# Mutating a nanobody against an HNH domain-containing protein

The target was an HNH domain-containing protein from Bacillaceae.

Target sequence, possibly a single domain: MRLDLEPVRSVAKPNHKRQSKLRAQRGKFPNAVRAEIKKHFQDTCQECGGKGIHIHHVQPKGSGVGRGVFTNGLLLCNKCHRWIHDEPSQKRLKYWQEVFRKKHGPNYYKDYEDLKREAWEKSNALGN

Starting nanobody, numbered sequentially along its chain: EVQLVESGGGLVQAGGSLRLSCVASGIDVEDHRLAWYRQPPGNERDWVATIAEDRISYADSVKGRFTVSRDNAKNTLYLQMNSLEPEDTATYYCWDLWEPIWGQGTLVTVSS

A model of the two together, with the target as the first chain:
């Protein structure tokens, strides 16, 4: 049970393949994050102002990049959620991606593990 | 710190008009998604209208009668209410959908 919820890779062996499952779990919004988003926005759809029900990934989870973090969740009513999901051009999703980028910075969809890994990679690119 | 201050409410007869104002500080109204809500006496807050850089939307109950606008130089959001009905009686609030805060509201009373 606890292996399903491991948030870090600190103890994983280098060649252990379960890392892909842990990465997929990092894309889901934990219940605490869902509750925080709904409380913060008082159950209000960020698109239209109606009743917020769904939490949509601004950077999509399916890309393997969008994390279940507060700064990547867009609270939407049923109507707006279907509209954004079904729009073929993805213009509406791209609009919200730019809004979130401006508000929360370019790393809005990343979690701590993403930022830690990127900092390590940047440090090693300067060294040998 | 973000503040929103509503004004312009009052008593008006049915069929009349009022313009509400929401003066913002700590944010630029040009860059934010802002909304008007109303809370009828003894009832929950209801959404009225939303304005953002890219679009404006209205609740069905107010379409054609209410118009939301903004004046970026005064950092102010407006709600023009025409053809008022007794059912429009409520305390009106502006709301920032990105930095969720409520002001104190402004009371509109529409008499029959």

All structures and binding effects were computed, not measured.

## 1. Positions 33 and 99

The p.Arg33Ser/p.Glu99Asp design was predicted to bind much more weakly than the starting nanobody. In the binder's CDR1 loop, Arg33 had hydrogen-bonded to the target's Tyr95 and the backbone of Gln46 and Glu47, while Glu99 in CDR3 had formed a salt bridge with target Lys103. With both side chains shortened, no reliable binding arrangement emerged.

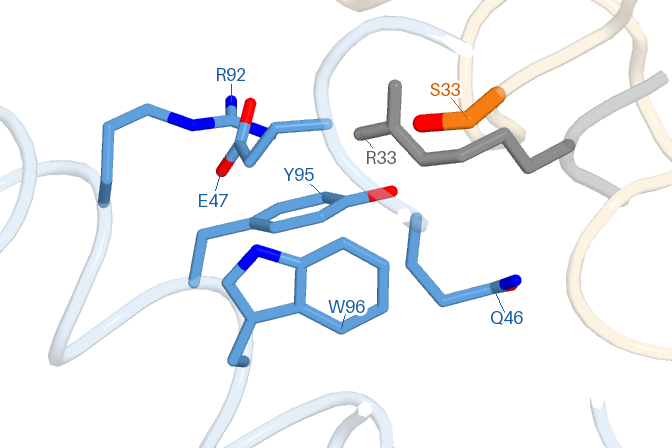
The p.Arg33Ser site, with the old side chain in gray, the new one in orange, and target residues including Gln46, Glu47 and Tyr95 in blue. Here and below, any dashes link polar atoms that lie close in one sampled model; the text goes by what most predictions agree on, which may be fewer bonds.

## 2. Position 97

With p.Leu97Phe, the nanobody was predicted to bind far more weakly. Its CDR3 leucine had only grazed the target around Thr44, Gln46 and Gly49. A larger ring might have filled that space, but the complex could not be modelled with confidence, and the old contacts did not explain why.

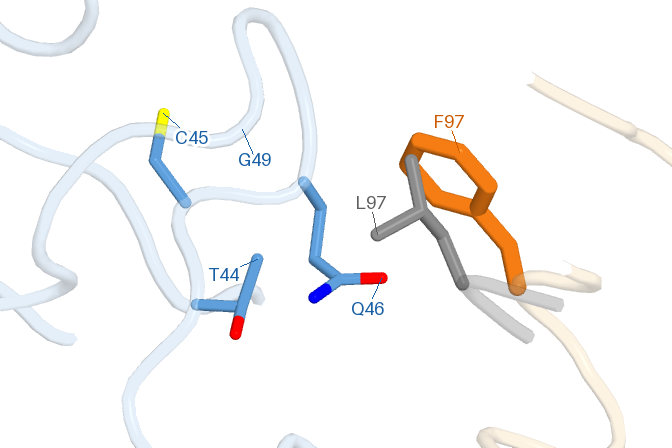
The p.Leu97Phe mutation beside target Thr44, Cys45, Gln46 and Gly49.

## 3. Positions 55 and 97

Much weaker binding was predicted for p.Arg55Leu/p.Leu97Gln. The binder's Arg55, in CDR2, had rested against target Trp83 and formed a salt bridge with Glu47. Leucine could not supply that charge, although the second mutation and an uncertain binding geometry left the cause open.

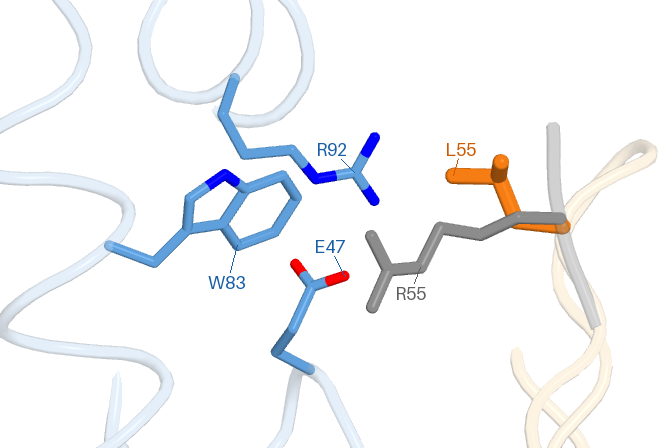
The p.Arg55Leu mutation overlaid on the earlier pose, near target Glu47, Trp83 and Arg92.

## 4. Positions 54, 55, 97 and 100

The p.Asp54Tyr/p.Arg55Val/p.Leu97Tyr/p.Pro100Leu design was predicted to bind much more weakly. It removed the CDR2 charges that had paired with target Arg92 and Glu47, along with the CDR3 proline that had lain against target His40 and Phe41. No convincing complex remained, and no single mutation could be blamed.

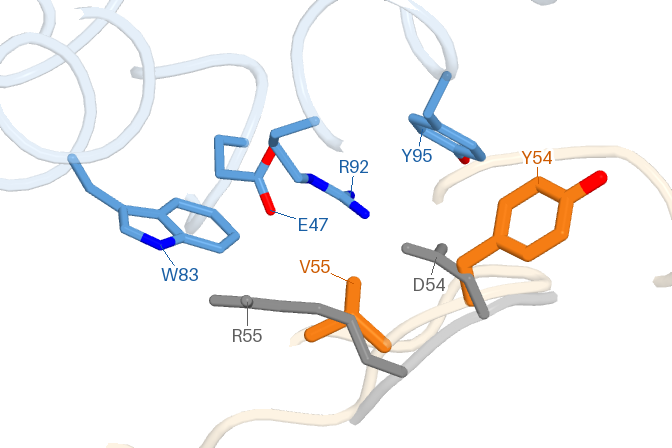
An overlay of p.Asp54Tyr/p.Arg55Val on the earlier pose, with target Glu47, Trp83, Arg92 and Tyr95.

## 5. Position 55

On its own, p.Arg55Ile greatly weakened predicted binding. The nanobody's placement became uncertain, perhaps because a short, branched hydrocarbon could replace neither arginine's reach toward target Trp83 nor its attraction to Glu47.

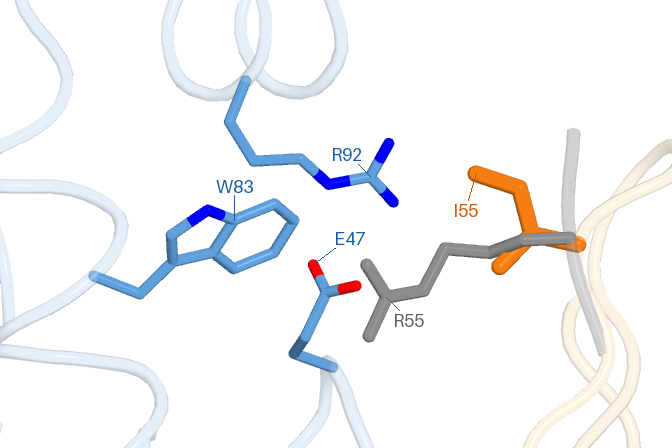
Target Glu47, Trp83 and Arg92 around p.Arg55Ile, superimposed on the earlier pose.

## 6. Positions 50, 54, 55 and 95

A nanobody carrying p.Thr50Pro/p.Asp54Ser/p.Arg55Leu/p.Trp95His was predicted to bind more weakly. Its CDR2 had given up the salt-bridging side chains and Thr50, which had hydrogen-bonded to the backbone of target Cys48. In CDR3, a smaller ring replaced the tryptophan beside target Gln42. The model was too uncertain to reveal new contacts.

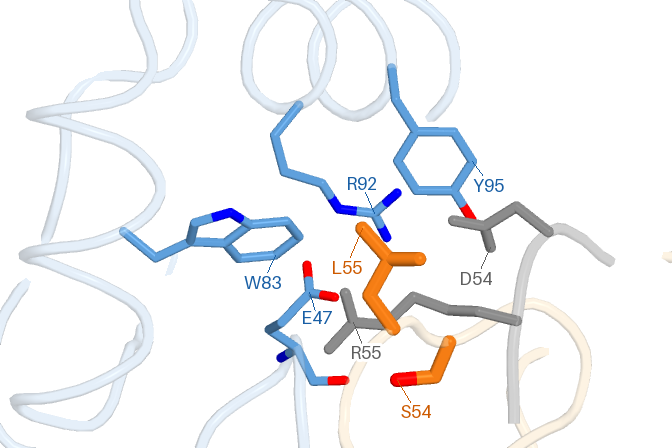
The p.Asp54Ser/p.Arg55Leu pair placed on the earlier pose, near target Glu47, Trp83 and Arg92.

## 7. Positions 33, 52, 54 and 100

For p.Arg33Leu/p.Ala52Pro/p.Asp54Asn/p.Pro100Asn, predicted binding was far weaker, leaving the starting nanobody as the current lead. Leucine could not reproduce the hydrogen bonds of binder Arg33, and asparagine lacked the charge that Asp54 had offered target Arg92. Binder Ala52 had made no lasting contact, though proline might have distorted CDR2. Without a dependable structure, these remained possible causes only.

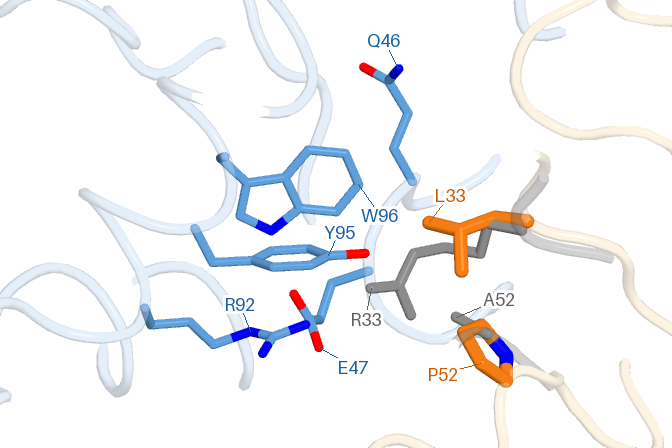
An overlay of p.Arg33Leu/p.Ala52Pro on the earlier pose, with target Glu47, Arg92, Tyr95 and Trp96.

## 8. Positions 57 and 97

The p.Ser57Tyr/p.Leu97Phe design was predicted to bind much more tightly and became the current lead. In CDR2, Ser57 had lacked a stable partner, whereas tyrosine lay against target Glu47 and Cys48 and hydrogen-bonded to Glu47. Binder Phe97 settled onto target Gln46 and Gly49, where glycine's lack of a side chain plausibly left room for a flat ring. Elsewhere, binder Trp95 reached target Phe41, and Arg55 lost its salt bridge.

Because p.Leu97Phe alone had fared poorly, the phenylalanine apparently needed Tyr57 holding the same target loop.

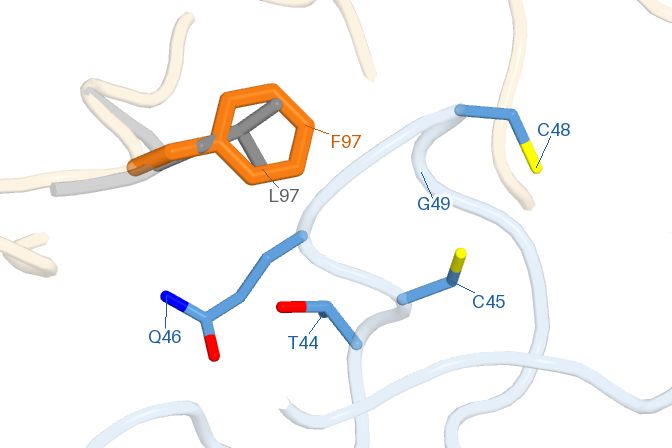
The p.Leu97Phe mutation among target Thr44, Gln46, Cys48 and Gly49.

## 9. Positions 50 and 97

Compared with the current lead, p.Thr50Leu/p.Phe97Leu was predicted to bind far more weakly. Binder Leu50 touched target Cys48 and Gly49 but lost threonine's hydrogen bond to the Cys48 backbone. Leu97 stayed against target Gln46 while letting go of Gly49. Framework Tyr37 also lost its packing against Gly49, and its new hydrogen bond to target Thr44 apparently did not compensate.

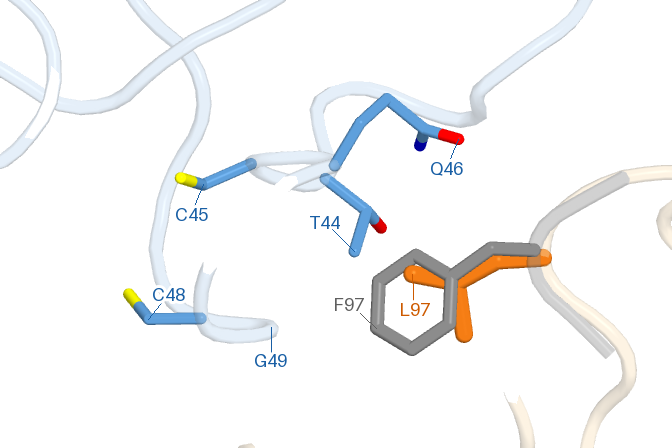
Target Thr44, Gln46, Cys48 and Gly49 around p.Phe97Leu.

## 10. Positions 55, 57, 97 and 98

Combining p.Arg55Gly/p.Tyr57Phe/p.Phe97Leu/p.Trp98Phe sharply weakened predicted binding. The design lost the tyrosine hydroxyl available to target Glu47 and shrank side chains that had covered target Trp83, Gln46, Gly49 and a patch around Val99 and Lys103. It had no well-defined position on the target, and the effects could not be separated.

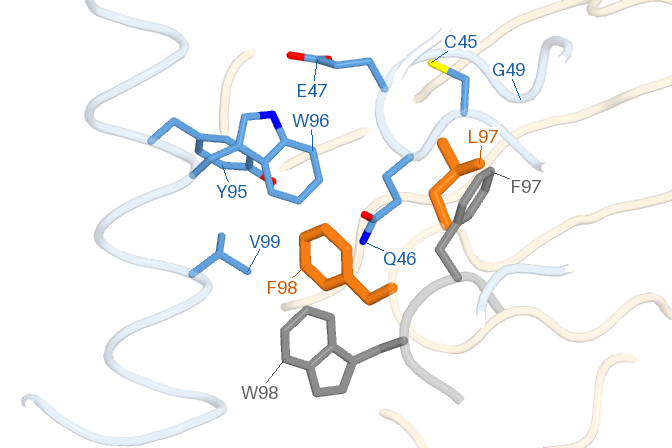
The p.Phe97Leu/p.Trp98Phe pair near target Gln46, Gly49, Trp96 and Val99.

## 11. Position 57

The single mutant p.Tyr57Leu was predicted to bind much more weakly. Leucine merely brushed target Glu47 and Cys48, and its side chain could not hydrogen-bond. Binder Thr50 also lost its hold on Cys48, although Arg55 regained its salt bridge to Glu47. The tyrosine therefore seemed both to grip the loop and to support a neighbouring contact.

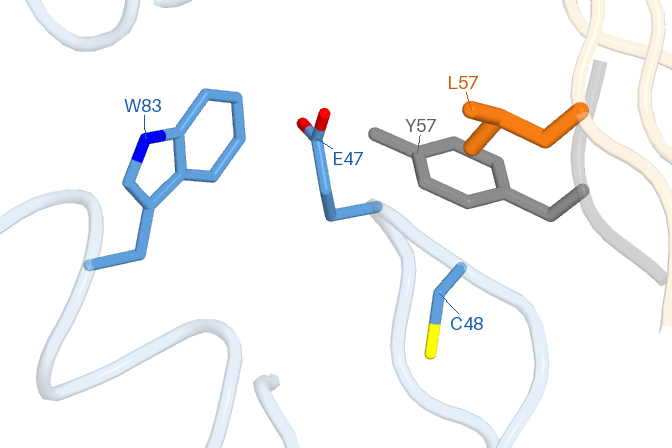
The p.Tyr57Leu mutation beside target Glu47, Cys48 and Trp83.

## 12. Positions 33 and 57

With p.Arg33Tyr/p.Tyr57Met, binding was predicted to be far weaker. Both original residues had engaged target Glu47, Arg33 through a salt bridge and Tyr57 through a hydrogen bond. Losing the charge at one position and the hydroxyl at the other probably suited that acidic residue poorly, but no trustworthy complex was available to check.

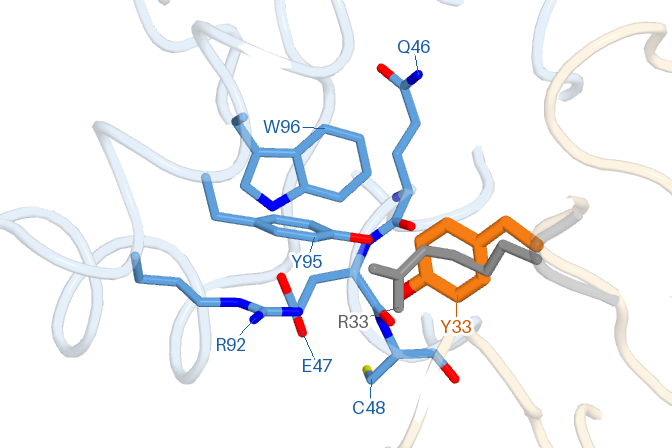
The p.Arg33Tyr mutation superimposed on the earlier pose, near target Glu47, Tyr95 and Trp96.

## 13. Position 100

The p.Pro100Val design was predicted to bind more tightly and took over as the current lead. Valine sat against target His40 and Phe41, just as proline had. Meanwhile, binder Trp95 lost contact with Phe41, and Glu99 lost its salt bridge to target Lys103. These contacts did not explain the gain, though valine may have fitted the aromatic patch better or relaxed CDR3.

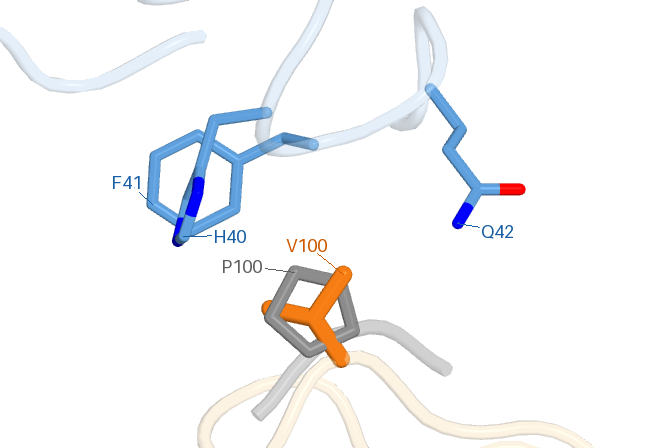
Target His40, Phe41 and Gln42 beside p.Pro100Val.

## 14. Positions 28, 53, 98 and 99

Tighter binding was predicted for p.Asp28Ile/p.Glu53Pro/p.Trp98Asp/p.Glu99Asn, and all four mutations were carried forward. Binder Trp98 had leaned on target Val99 and Lys103, whereas Asp98 hydrogen-bonded to Lys103 through its own backbone. Pro53 only skimmed target Tyr95, which glutamate had contacted more fully, and binder positions 28 and 99 had no persistent partners before or after. A negative charge near the lysine may have helped, but no mutation was tested alone.

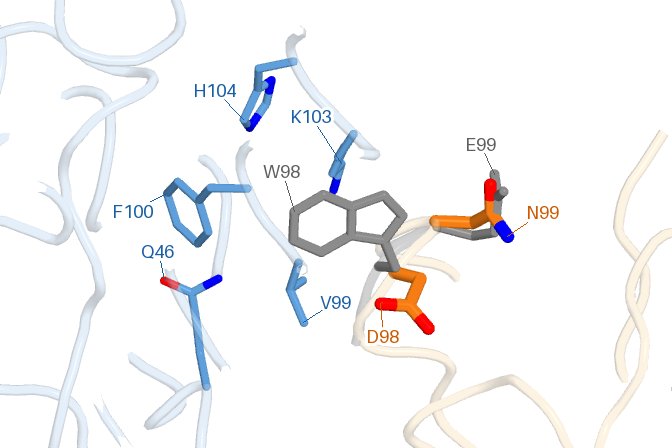
The p.Trp98Asp/p.Glu99Asn pair near target Val99, Phe100 and Lys103.

## 15. Position 33

After p.Arg33Asn, the nanobody was predicted to bind much more weakly. Arginine had linked the target's loop at Gln46 and Glu47 to its helix at Tyr95 and Trp96. Asparagine, though polar, was presumably too short to span them and had no charge to offer Glu47. The design no longer docked convincingly.

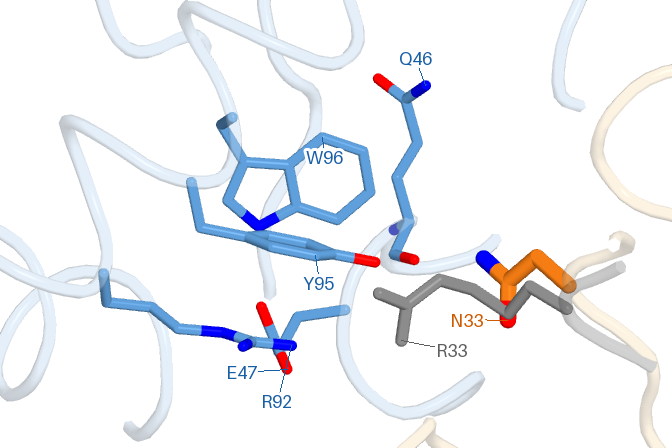
An overlay of p.Arg33Asn on the earlier pose, with target Gln46, Glu47, Tyr95 and Trp96.

## 16. Position 97

The p.Phe97Leu reversion was predicted to bind more weakly than the current lead. Leucine kept contact with target Gly49 but exchanged Gln46 for Thr44, where binder Trp95 also took over from Tyr37. With Tyr57 present, the broad aromatic ring seemed the better match for this loop.

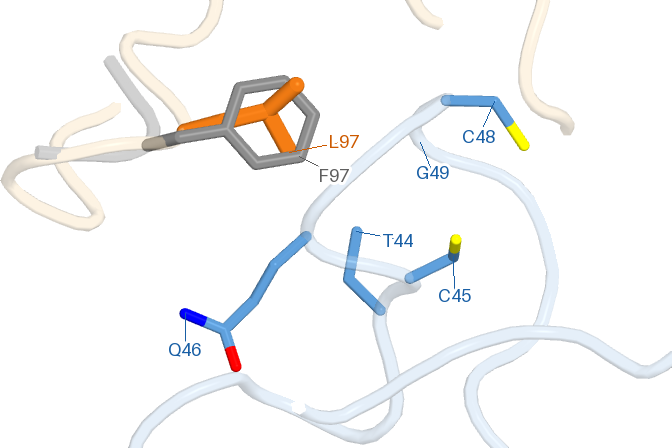
The p.Phe97Leu mutation beside target Thr44, Gln46 and Gly49.

## 17. Positions 53, 57, 97 and 100

Restoring starting residues with p.Pro53Glu/p.Tyr57Ser/p.Phe97Leu/p.Val100Pro made predicted binding far weaker. The rings at binder positions 57 and 97 had flanked the target loop from Gln46 to Gly49, and the new design could not be placed reliably. Earlier single mutations suggested that positions 57, 97 and 100 could all have contributed.

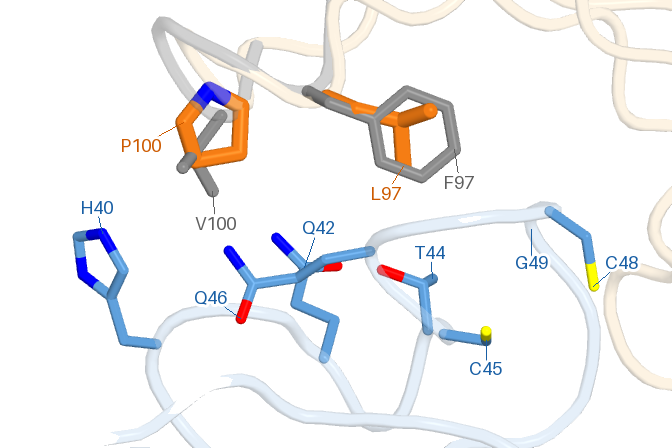
The p.Phe97Leu/p.Val100Pro pair overlaid on the earlier pose, near target His40, Gln42, Gln46 and Gly49.

## What the predictions favored

Design 14 was the best overall. It carried p.Asp28Ile/p.Glu53Pro/p.Ser57Tyr/p.Leu97Phe/p.Trp98Asp/p.Glu99Asn/p.Pro100Val, had a confidently modelled interface, and was predicted to bind much more tightly than the starting nanobody.

Final sequence: EVQLVESGGGLVQAGGSLRLSCVASGIIVEDHRLAWYRQPPGNERDWVATIAPDRIYYADSVKGRFTVSRDNAKNTLYLQMNSLEPEDTATYYCWDFDNVIWGQGTLVTVSS

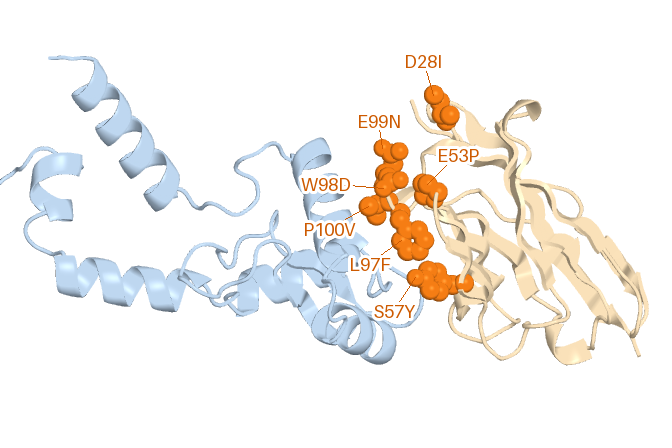
The final complex, with the target in pale blue, the binder in pale orange, and side chains that differ from the start as orange spheres.

The predictions favored a binder that surrounded the target's Gln42 to Gly50 loop with hydrogen bonds and aromatic rings. Position 33 called for arginine's length and charge, while binder Tyr37, Trp47 and Thr50 hydrogen-bonded to the loop's backbone. Tyrosine at 57 offered both a ring and a hydroxyl to target Glu47, and phenylalanine at 97 helped only in its company.

Around that core, the best design kept Asp54 opposite target Arg92, Arg55 against Trp83, and tryptophans at 95 and 102 beside Gln42. Valine was preferred to proline at binder position 100, facing target His40 and Phe41. Binder positions 28, 53, 98 and 99 accepted substantial change, at least as a group.

The predictions argued against replacing Arg33, putting an aliphatic side chain at 55 or 57, or returning to leucine at 97 once Tyr57 was in place. Designs that replaced Thr50 or Asp54 also lost ground, although always alongside other mutations.